# Reading a nanobody interface, swap by swap

The binder, a nanobody, covers a patch of an ABM domain-containing protein where helices, a loop and strands meet. Greasy side chains sit there among polar and charged ones.

Target: MDGTGRIGRLMMMRAQPGRGSELADALVRVAEGLRGFPGCELYLVSQDRSAPDTVRVTEVWADEAAAQAALAAPAADSTAPSVNDVLAMLAGPPERVDVVPLGGVGAGDAGR

Starting binder: EVQLVESGGGLVQAGGSLRLSCVASGITESVQLFAWYRQPPGNERDWVATILGGFIKYADSVKGRFTVSRDNAKNTLYLQMNSLEPEDTATYYCWDFNNNIWGQGTLVTVSS

Predicted complex (target, then binder):
Amino acid sequence: MDGTGRIGRLMMMRAQPGRGSELADALVRVAEGLRGFPGCELYLVSQDRSAPDTVRVTEVWADEAAAQAALAAPAADSTAPSVNDVLAMLAGPPERVDVVPLGGVGAGDAGR
Amino acid sequence: EVQLVESGGGLVQAGGSLRLSCVASGITESVQLFAWYRQPPGNERDWVATILGGFIKYADSVKGRFTVSRDNAKNTLYLQMNSLEPEDTATYYCWDFNNNIWGQGTLVTVSS
């Protein structure tokens, strides 16, 4: 029993050489576009300290439907990069590990 | 429900060609990311090629020999493999990033 039905994703994205900070900035803007998005509980962007072209995203969603809705939705902020803009910066496919969020402490009330 | 079915694998002599197919069903997302991976016997799964929305990317080991294409009307992803070498021997999988779903794989054996 995982307790909540929430879903989590651990994402790793490898930028083309020298484009890690550009990718990280783009992903932060994607994350800002998710502010208040129904069911988005966490979208945390982190740049790897030892490998700056590696950017990781930790996601928590209320359920699978919320995550699918976000994937299908156009960008909420016209200044946010499109999914294709992010994908163009990658050296290869993103890596994804699906996880069950069990709990913990963390900030963010994305819903306000 | 998303399903992926690969086909087209078989035994081929070095220098030969094969075309693999991956038929997808149940896809509802507006932006789709698919990849070909391969798993050589006794080894880990290696990335081969990716369609990232409108972008195609290849691993260095297959660049110039393999071509990915897509038939949207048939929801089918193709991998055309030319100039095959014994080291291309592997089970080939397609992968849907958005749903984290793998096909069952199709075996390619390249004899010297």

Every structure and binding outcome here comes from a computer model, not an experiment. Numbering is sequential along each chain, not by an antibody scheme. Swapped residues belong to the binder, and the residues they touch to the target. Each mutant is built on, and compared with, the current lead, initially the starting binder.

## Mutant 1

Alanine goes in place of Val31 and Gly53, and leucine in place of Phe55 and Phe97. Val31 touches the target's Val83, Gly53 grazes Asn84 and Leu87, Phe55 rests on Asn84 and Ala88, and Phe97 covers Met11, Pro94 and Arg96. Do these swaps reduce predicted binding?

Yes, greatly, and no reliable pose emerges. Losing the aromatic rings may matter, but no swap is tested alone.

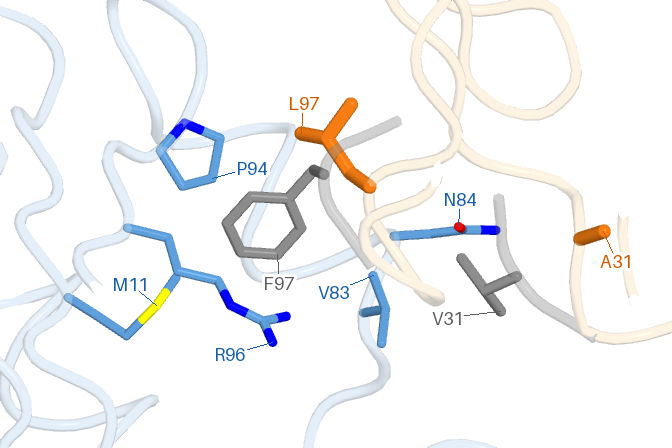
Leucine at 97 and alanine at 31 near target Met11, Val83, Pro94 and Arg96, with old side chains gray, new ones orange and the target blue. Each close-up shows one of several predicted models, with close polar atoms joined by dashes; the discussion ignores those that don't recur across predictions.

## Mutant 2

Does methionine in place of Phe34, a CDR1 residue without lasting target contact, reduce predicted affinity?

No, affinity seems to increase, and this becomes the current lead. Met34 makes no lasting contact either, so the effect may be indirect.

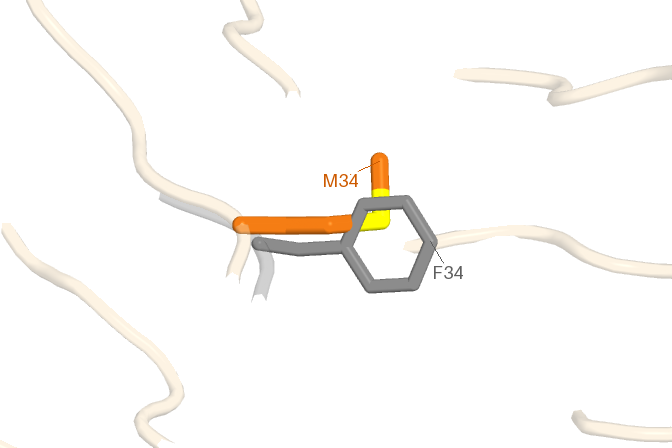
Methionine in place of Phe34, with no target residue nearby.

## Mutant 3

Tyrosine goes in place of Leu33 and Phe55, aspartate in place of Trp95, and serine in place of Asn100. The first two touch the target's Leu87, Trp95 skims Pro93, Pro94 and Arg96, and Asn100 hydrogen-bonds to Asp98. Does this improve predicted binding?

No, it is a large regression. The model cannot place the binder confidently, leaving the cause open.

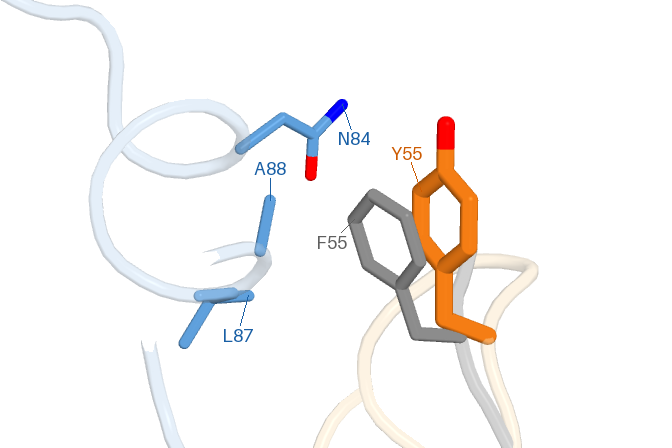
Tyrosine at 55, overlaid on the earlier pose, beside target Asn84, Leu87 and Ala88.

## Mutant 4

Try alanine in place of Leu33, methionine in place of Lys57, tyrosine in place of Asn98 and aspartate in place of Asn99. Leu33 meets the target's Leu87, Lys57 meets Ala91, Asn98 makes backbone hydrogen bonds with Gln68 and Arg96, and Asn99 brushes Arg96. Is predicted binding gained or reduced?

Sharply reduced, with no dependable pose to explain why.

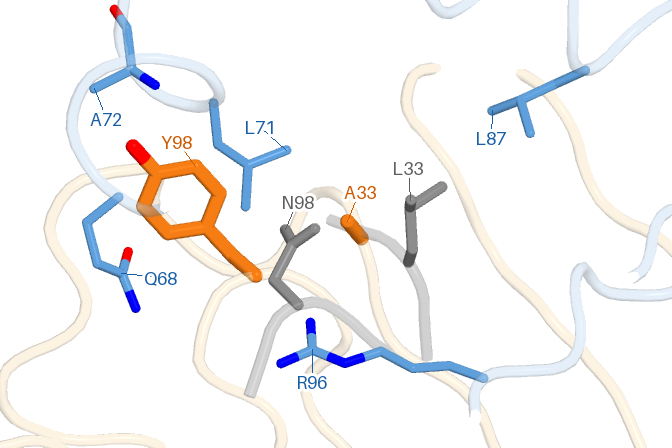
Tyrosine at 98 and alanine at 33 near target Gln68, Leu71, Leu87 and Arg96.

## Mutant 5

Ala35 rests against the target's Pro93. Does glycine in place of Ala35 reduce predicted binding?

Yes, it does. The contact disappears, suggesting that even a methyl group is useful against this proline ring.

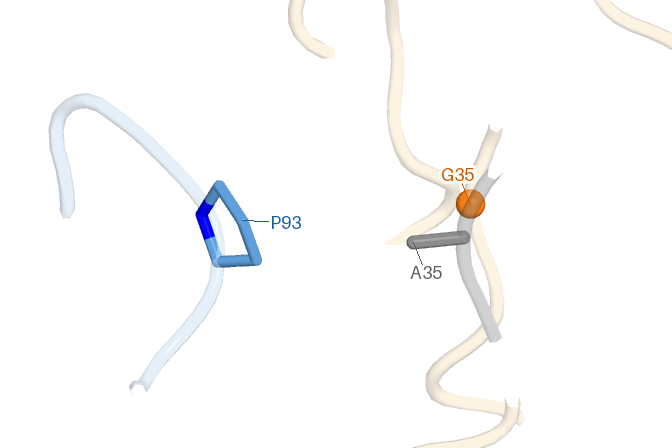
Glycine in place of Ala35, beside target Pro93.

## Mutant 6

Gly53, in CDR2, only grazes the target's Leu87. Does histidine in place of Gly53 reduce predicted affinity?

Yes, affinity seems to fall steeply. His53 finds no stable partner, and the binder's Thr50 leaves Pro93, although Tyr37, Trp47 and Leu52 gain contacts. The loop may need glycine's small size or flexibility.

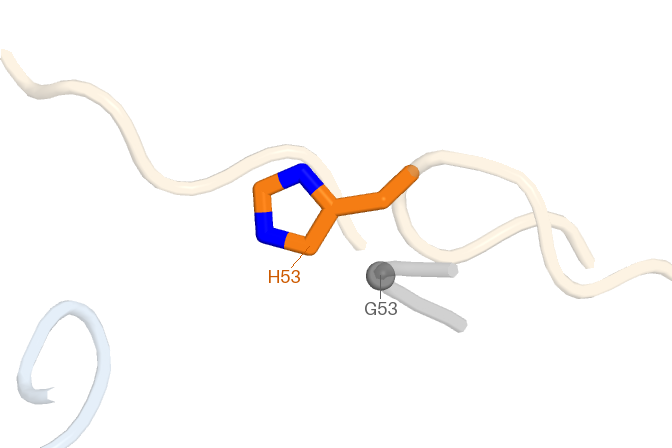
Histidine in place of Gly53, with the old binder overlaid on the new pose and no target residue nearby.

## Mutant 7

Leu52 lies against the target's Leu87 and Leu90. Does threonine in place of Leu52 improve predicted binding?

No, it is a regression. The pose changes, and Thr52 only brushes Asn84. It is probably too short to cover the leucines.

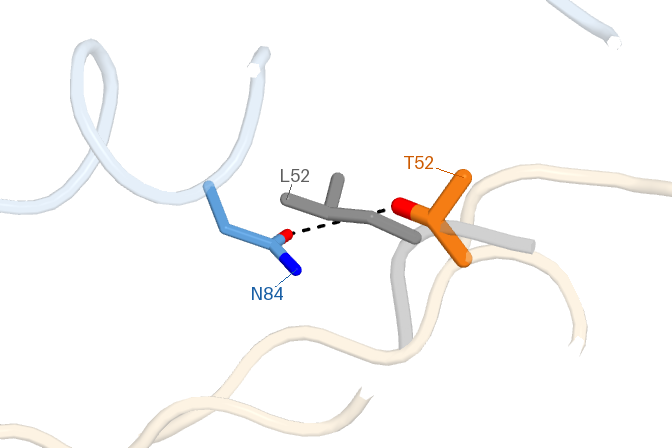
Threonine in place of Leu52 near target Asn84, with the old binder overlaid on the new pose.

## Mutant 8

Gln32, in CDR1, has no persistent target contact. Is predicted binding gained or reduced with asparagine in place of Gln32?

Gained, and the swap joins the current lead. Asn32 also stays clear of the target, so contacts offer no explanation.

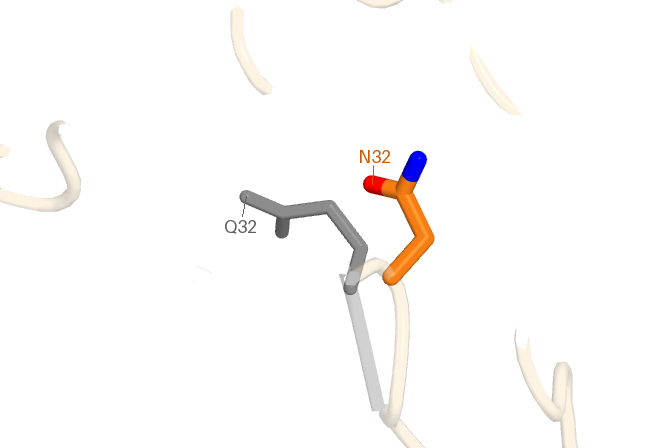
Asparagine in place of Gln32, with no target residue nearby.

## Mutant 9

Leucine goes in place of Glu29, histidine in place of Leu52, aspartate in place of Gly54, and serine in place of Asn99. Leu52 touches the target's Leu87 and Leu90, Gly54 grazes Asn84, Asn99 grazes Arg96, and Glu29 has no regular partner. Do these swaps reduce predicted binding?

No, they increase it, and all four enter the current lead. His52 packs against Val83 and Leu87 and hydrogen-bonds to Asn84, suiting a helix that is both greasy and polar. The other three remain peripheral. Elsewhere, the binder's Tyr37 reaches Pro93 and Lys57 bonds to Leu90's backbone, while Thr50 loses packing. His52 is a plausible contributor, but is not tested alone.

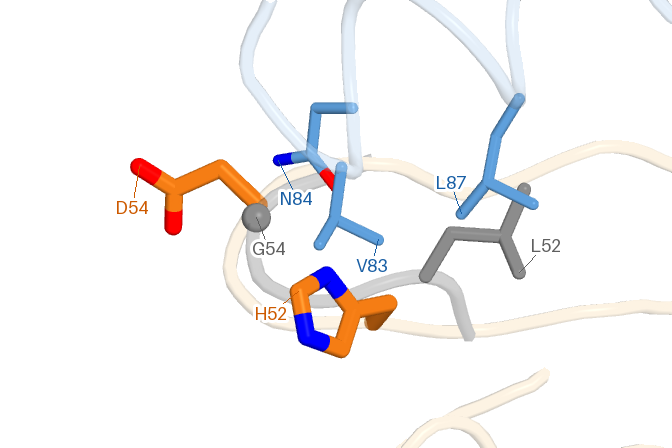
Histidine at 52 and aspartate at 54 near target Val83, Asn84 and Leu87, with the old binder overlaid on the new pose.

## Mutant 10

Try asparagine in place of His52, histidine in place of Phe55, tryptophan in place of Asn98 and glutamine in place of Ser99. His52 and Phe55 hold the target's helix around Asn84 and Leu87, Asn98 touches Leu71 and bonds to Arg96, and Ser99 skims Arg96. Does predicted affinity drop?

Yes, it seems to drop heavily. Trp98 adds contacts with Arg9, Ala67 and Gln68, but the pose shifts and positions 52 and 55 nearly let go. The new packing apparently cannot offset the losses.

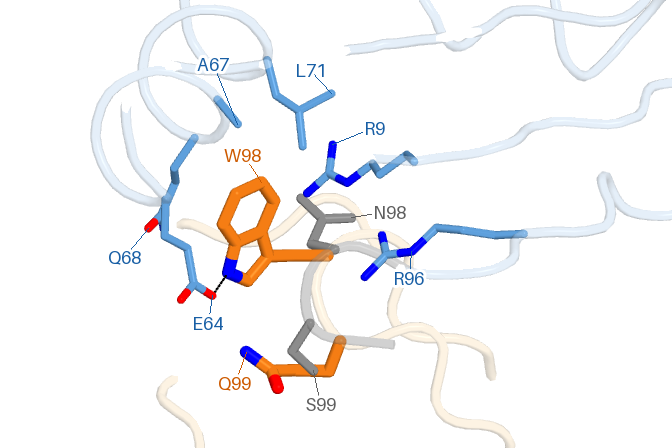
Tryptophan at 98 and glutamine at 99 near target Arg9, Gln68, Leu71 and Arg96.

## Mutant 11

Asn100, in CDR3, touches the target's Arg96 and hydrogen-bonds to Asp98. Does valine in place of Asn100 improve predicted binding?

No, it is a major regression. Val100 keeps only the Arg96 contact. Its side chain cannot hydrogen-bond, which likely makes it a poor neighbor for the charged Asp98.

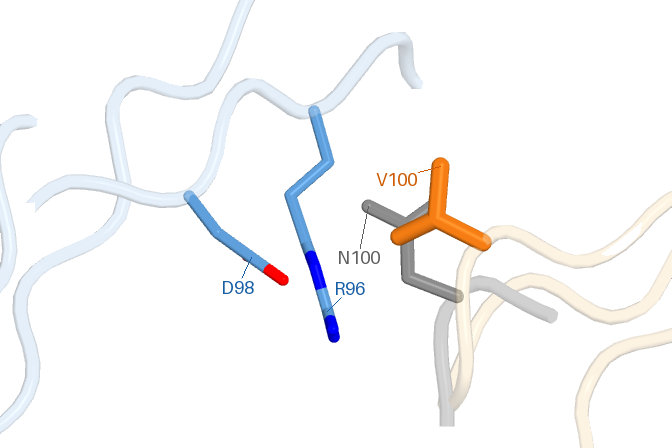
Valine in place of Asn100, beside target Arg96 and Asp98.

## Mutant 12

Proline goes in place of Thr50, tyrosine in place of His52 and Phe97, and isoleucine in place of Phe55. Thr50 grazes the target's Pro93, His52 and Phe55 grip the Asn84 helix, and Phe97 covers Met11, Leu71, Pro94 and Arg96. Is predicted binding gained or reduced?

Greatly reduced. Pro50 packs against Pro93, but Tyr52 lacks the Asn84 bonds, Ile55 loses touch, and Tyr97 stops packing against Leu71 and Arg96. Any of these changes could contribute.

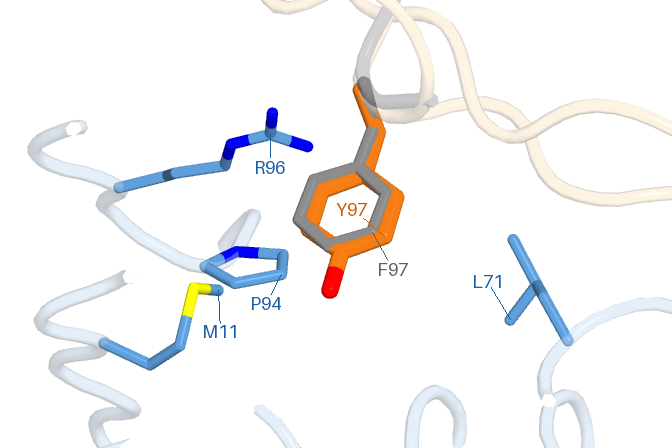
Tyrosine in place of Phe97 near target Met11, Leu71, Pro94 and Arg96.

## Mutant 13

Try methionine in place of Leu33, tyrosine in place of Phe55 and Trp95, and arginine in place of Asn98. Leu33 touches the target's Leu87 and Pro94, Phe55 covers Asn84, Leu87 and Ala88, Trp95 skims Pro93 and Pro94, and Asn98 meets Leu71 and Arg96. Is predicted binding reduced?

Yes, it is. Met33 keeps the same partners, Tyr55 bonds to Leu87's backbone, and Arg98 bonds to Gln68. However, the binder's Tyr37 loses Pro93 and Lys57 loses its Leu90 bond, perhaps outweighing those additions.

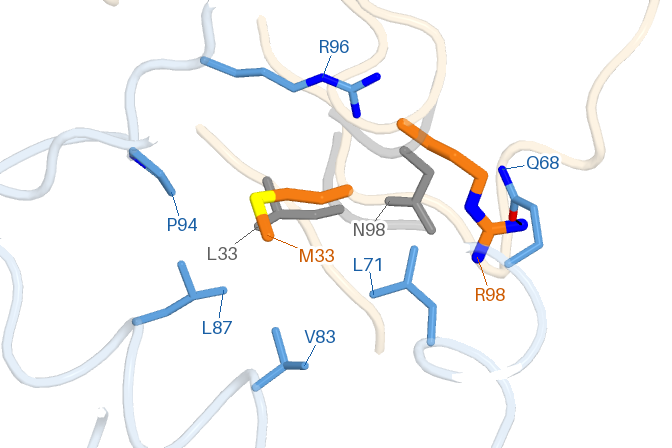
Arginine at 98 and methionine at 33 near target Gln68, Leu71, Leu87 and Pro94.

## Mutant 14

In the current lead, Val31 has no sustained target contact. Does threonine in place of Val31 reduce predicted affinity?

No, affinity seems steady, and the lead keeps valine. Thr31 is similar in shape and equally detached, which probably explains the tolerance.

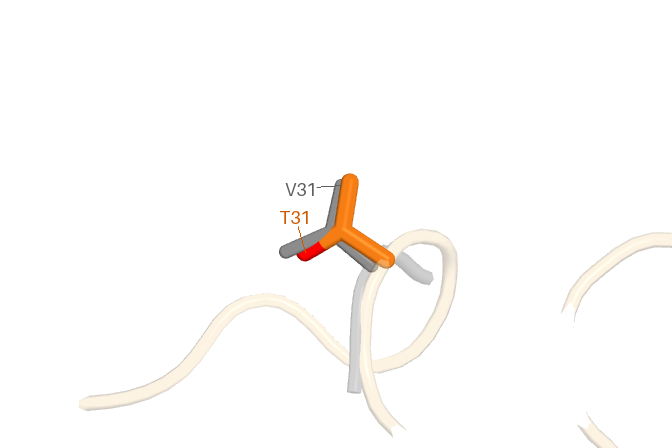
Threonine in place of Val31, with no target residue nearby.

## Mutant 15

Glutamate goes in place of Leu33, tyrosine in place of Phe55 and Asn100, and arginine in place of Asn98. Leu33 and Phe55 flank the target's Leu87, while both asparagines touch Arg96 and Asn100 bonds to Asp98. Does this improve predicted binding?

No, it regresses badly, and the pose is uncertain. Putting charge on a greasy patch and replacing Asp98's partner are both possible causes.

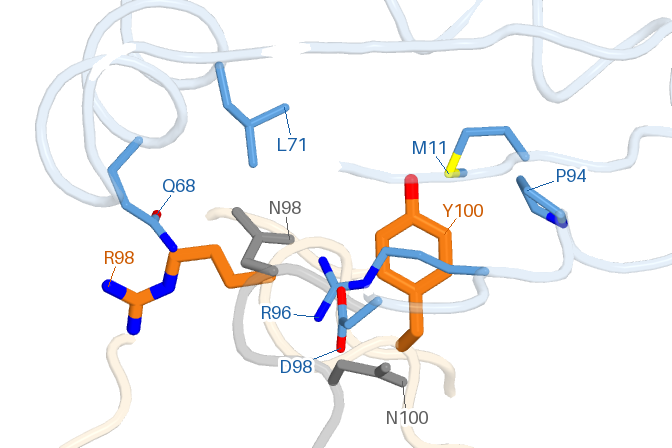
Arginine at 98 and tyrosine at 100 near target Gln68, Leu71, Arg96 and Asp98.

## Mutant 16

Leu33 spans the target's Leu87 and Pro94. Is predicted binding gained or reduced with valine in place of Leu33?

Neither; it is about the same, and leucine stays. Val33 loses Pro94 but keeps Leu87, which seems sufficient.

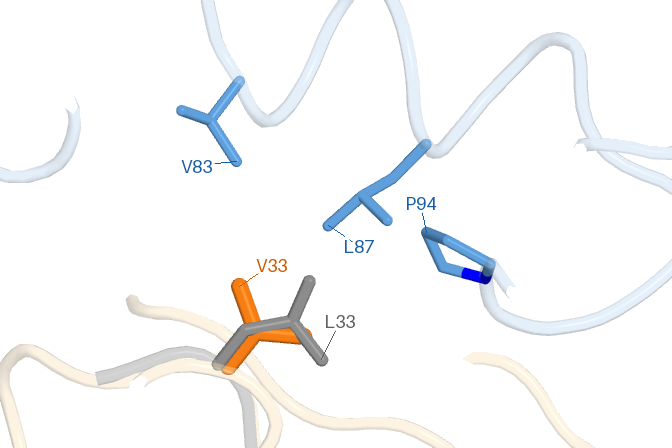
Valine in place of Leu33 near target Val83, Leu87 and Pro94.

## Mutant 17

Does tyrosine in place of Leu33, against the same target Leu87 and Pro94, reduce predicted binding?

Yes, severely. Tyr33 touches both residues, so the contacts alone do not explain it. Its bulky, polar-tipped ring may fit poorly.

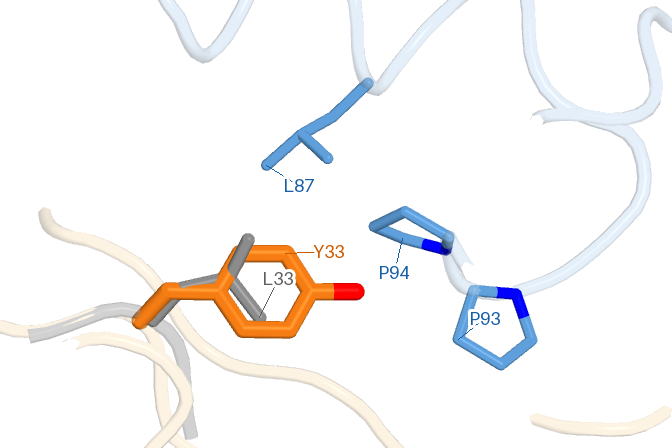
Tyrosine in place of Leu33 near target Leu87, Pro93 and Pro94.

## What this target wants

The best design is mutant 9, carrying Leu29, Asn32, Met34, His52, Asp54 and Ser99. It is predicted to bind far better than the start, with a confidently modelled interface.

Final binder: EVQLVESGGGLVQAGGSLRLSCVASGITLSVNLMAWYRQPPGNERDWVATIHGDFIKYADSVKGRFTVSRDNAKNTLYLQMNSLEPEDTATYYCWDFNSNIWGQGTLVTVSS

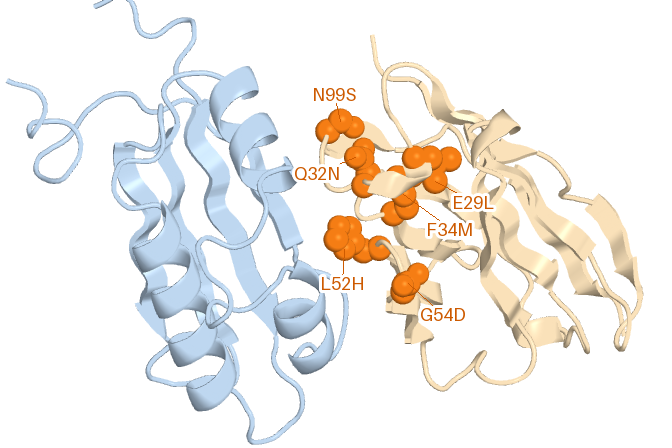
The final complex, with the target pale blue, the binder pale orange and changed side chains as orange spheres.

Against the target's helix from Val83 to Ala88, the predictions favor a modest aliphatic side chain at binder position 33, histidine at 52 for both packing and hydrogen bonding, and phenylalanine at 55. Along the following loop, the binder's Tyr37 and Trp47 cover Pro93 while Lys57 bonds to Leu90's backbone. On the strand side, Phe97 fills a largely greasy patch, the backbone at 97 and 98 bonds to the target's Arg96, and Asn100 supplies a polar partner for its Asp98. The preferences at 52, 55 and 97 rest largely on combined swaps and are less certain.

The predictions also favor Asn32 and Met34, away from the contact surface. They argue against tyrosine at 33, glycine at 35, threonine at 52, histidine at 53 and valine at 100, and against adding contacts at the expense of established ones.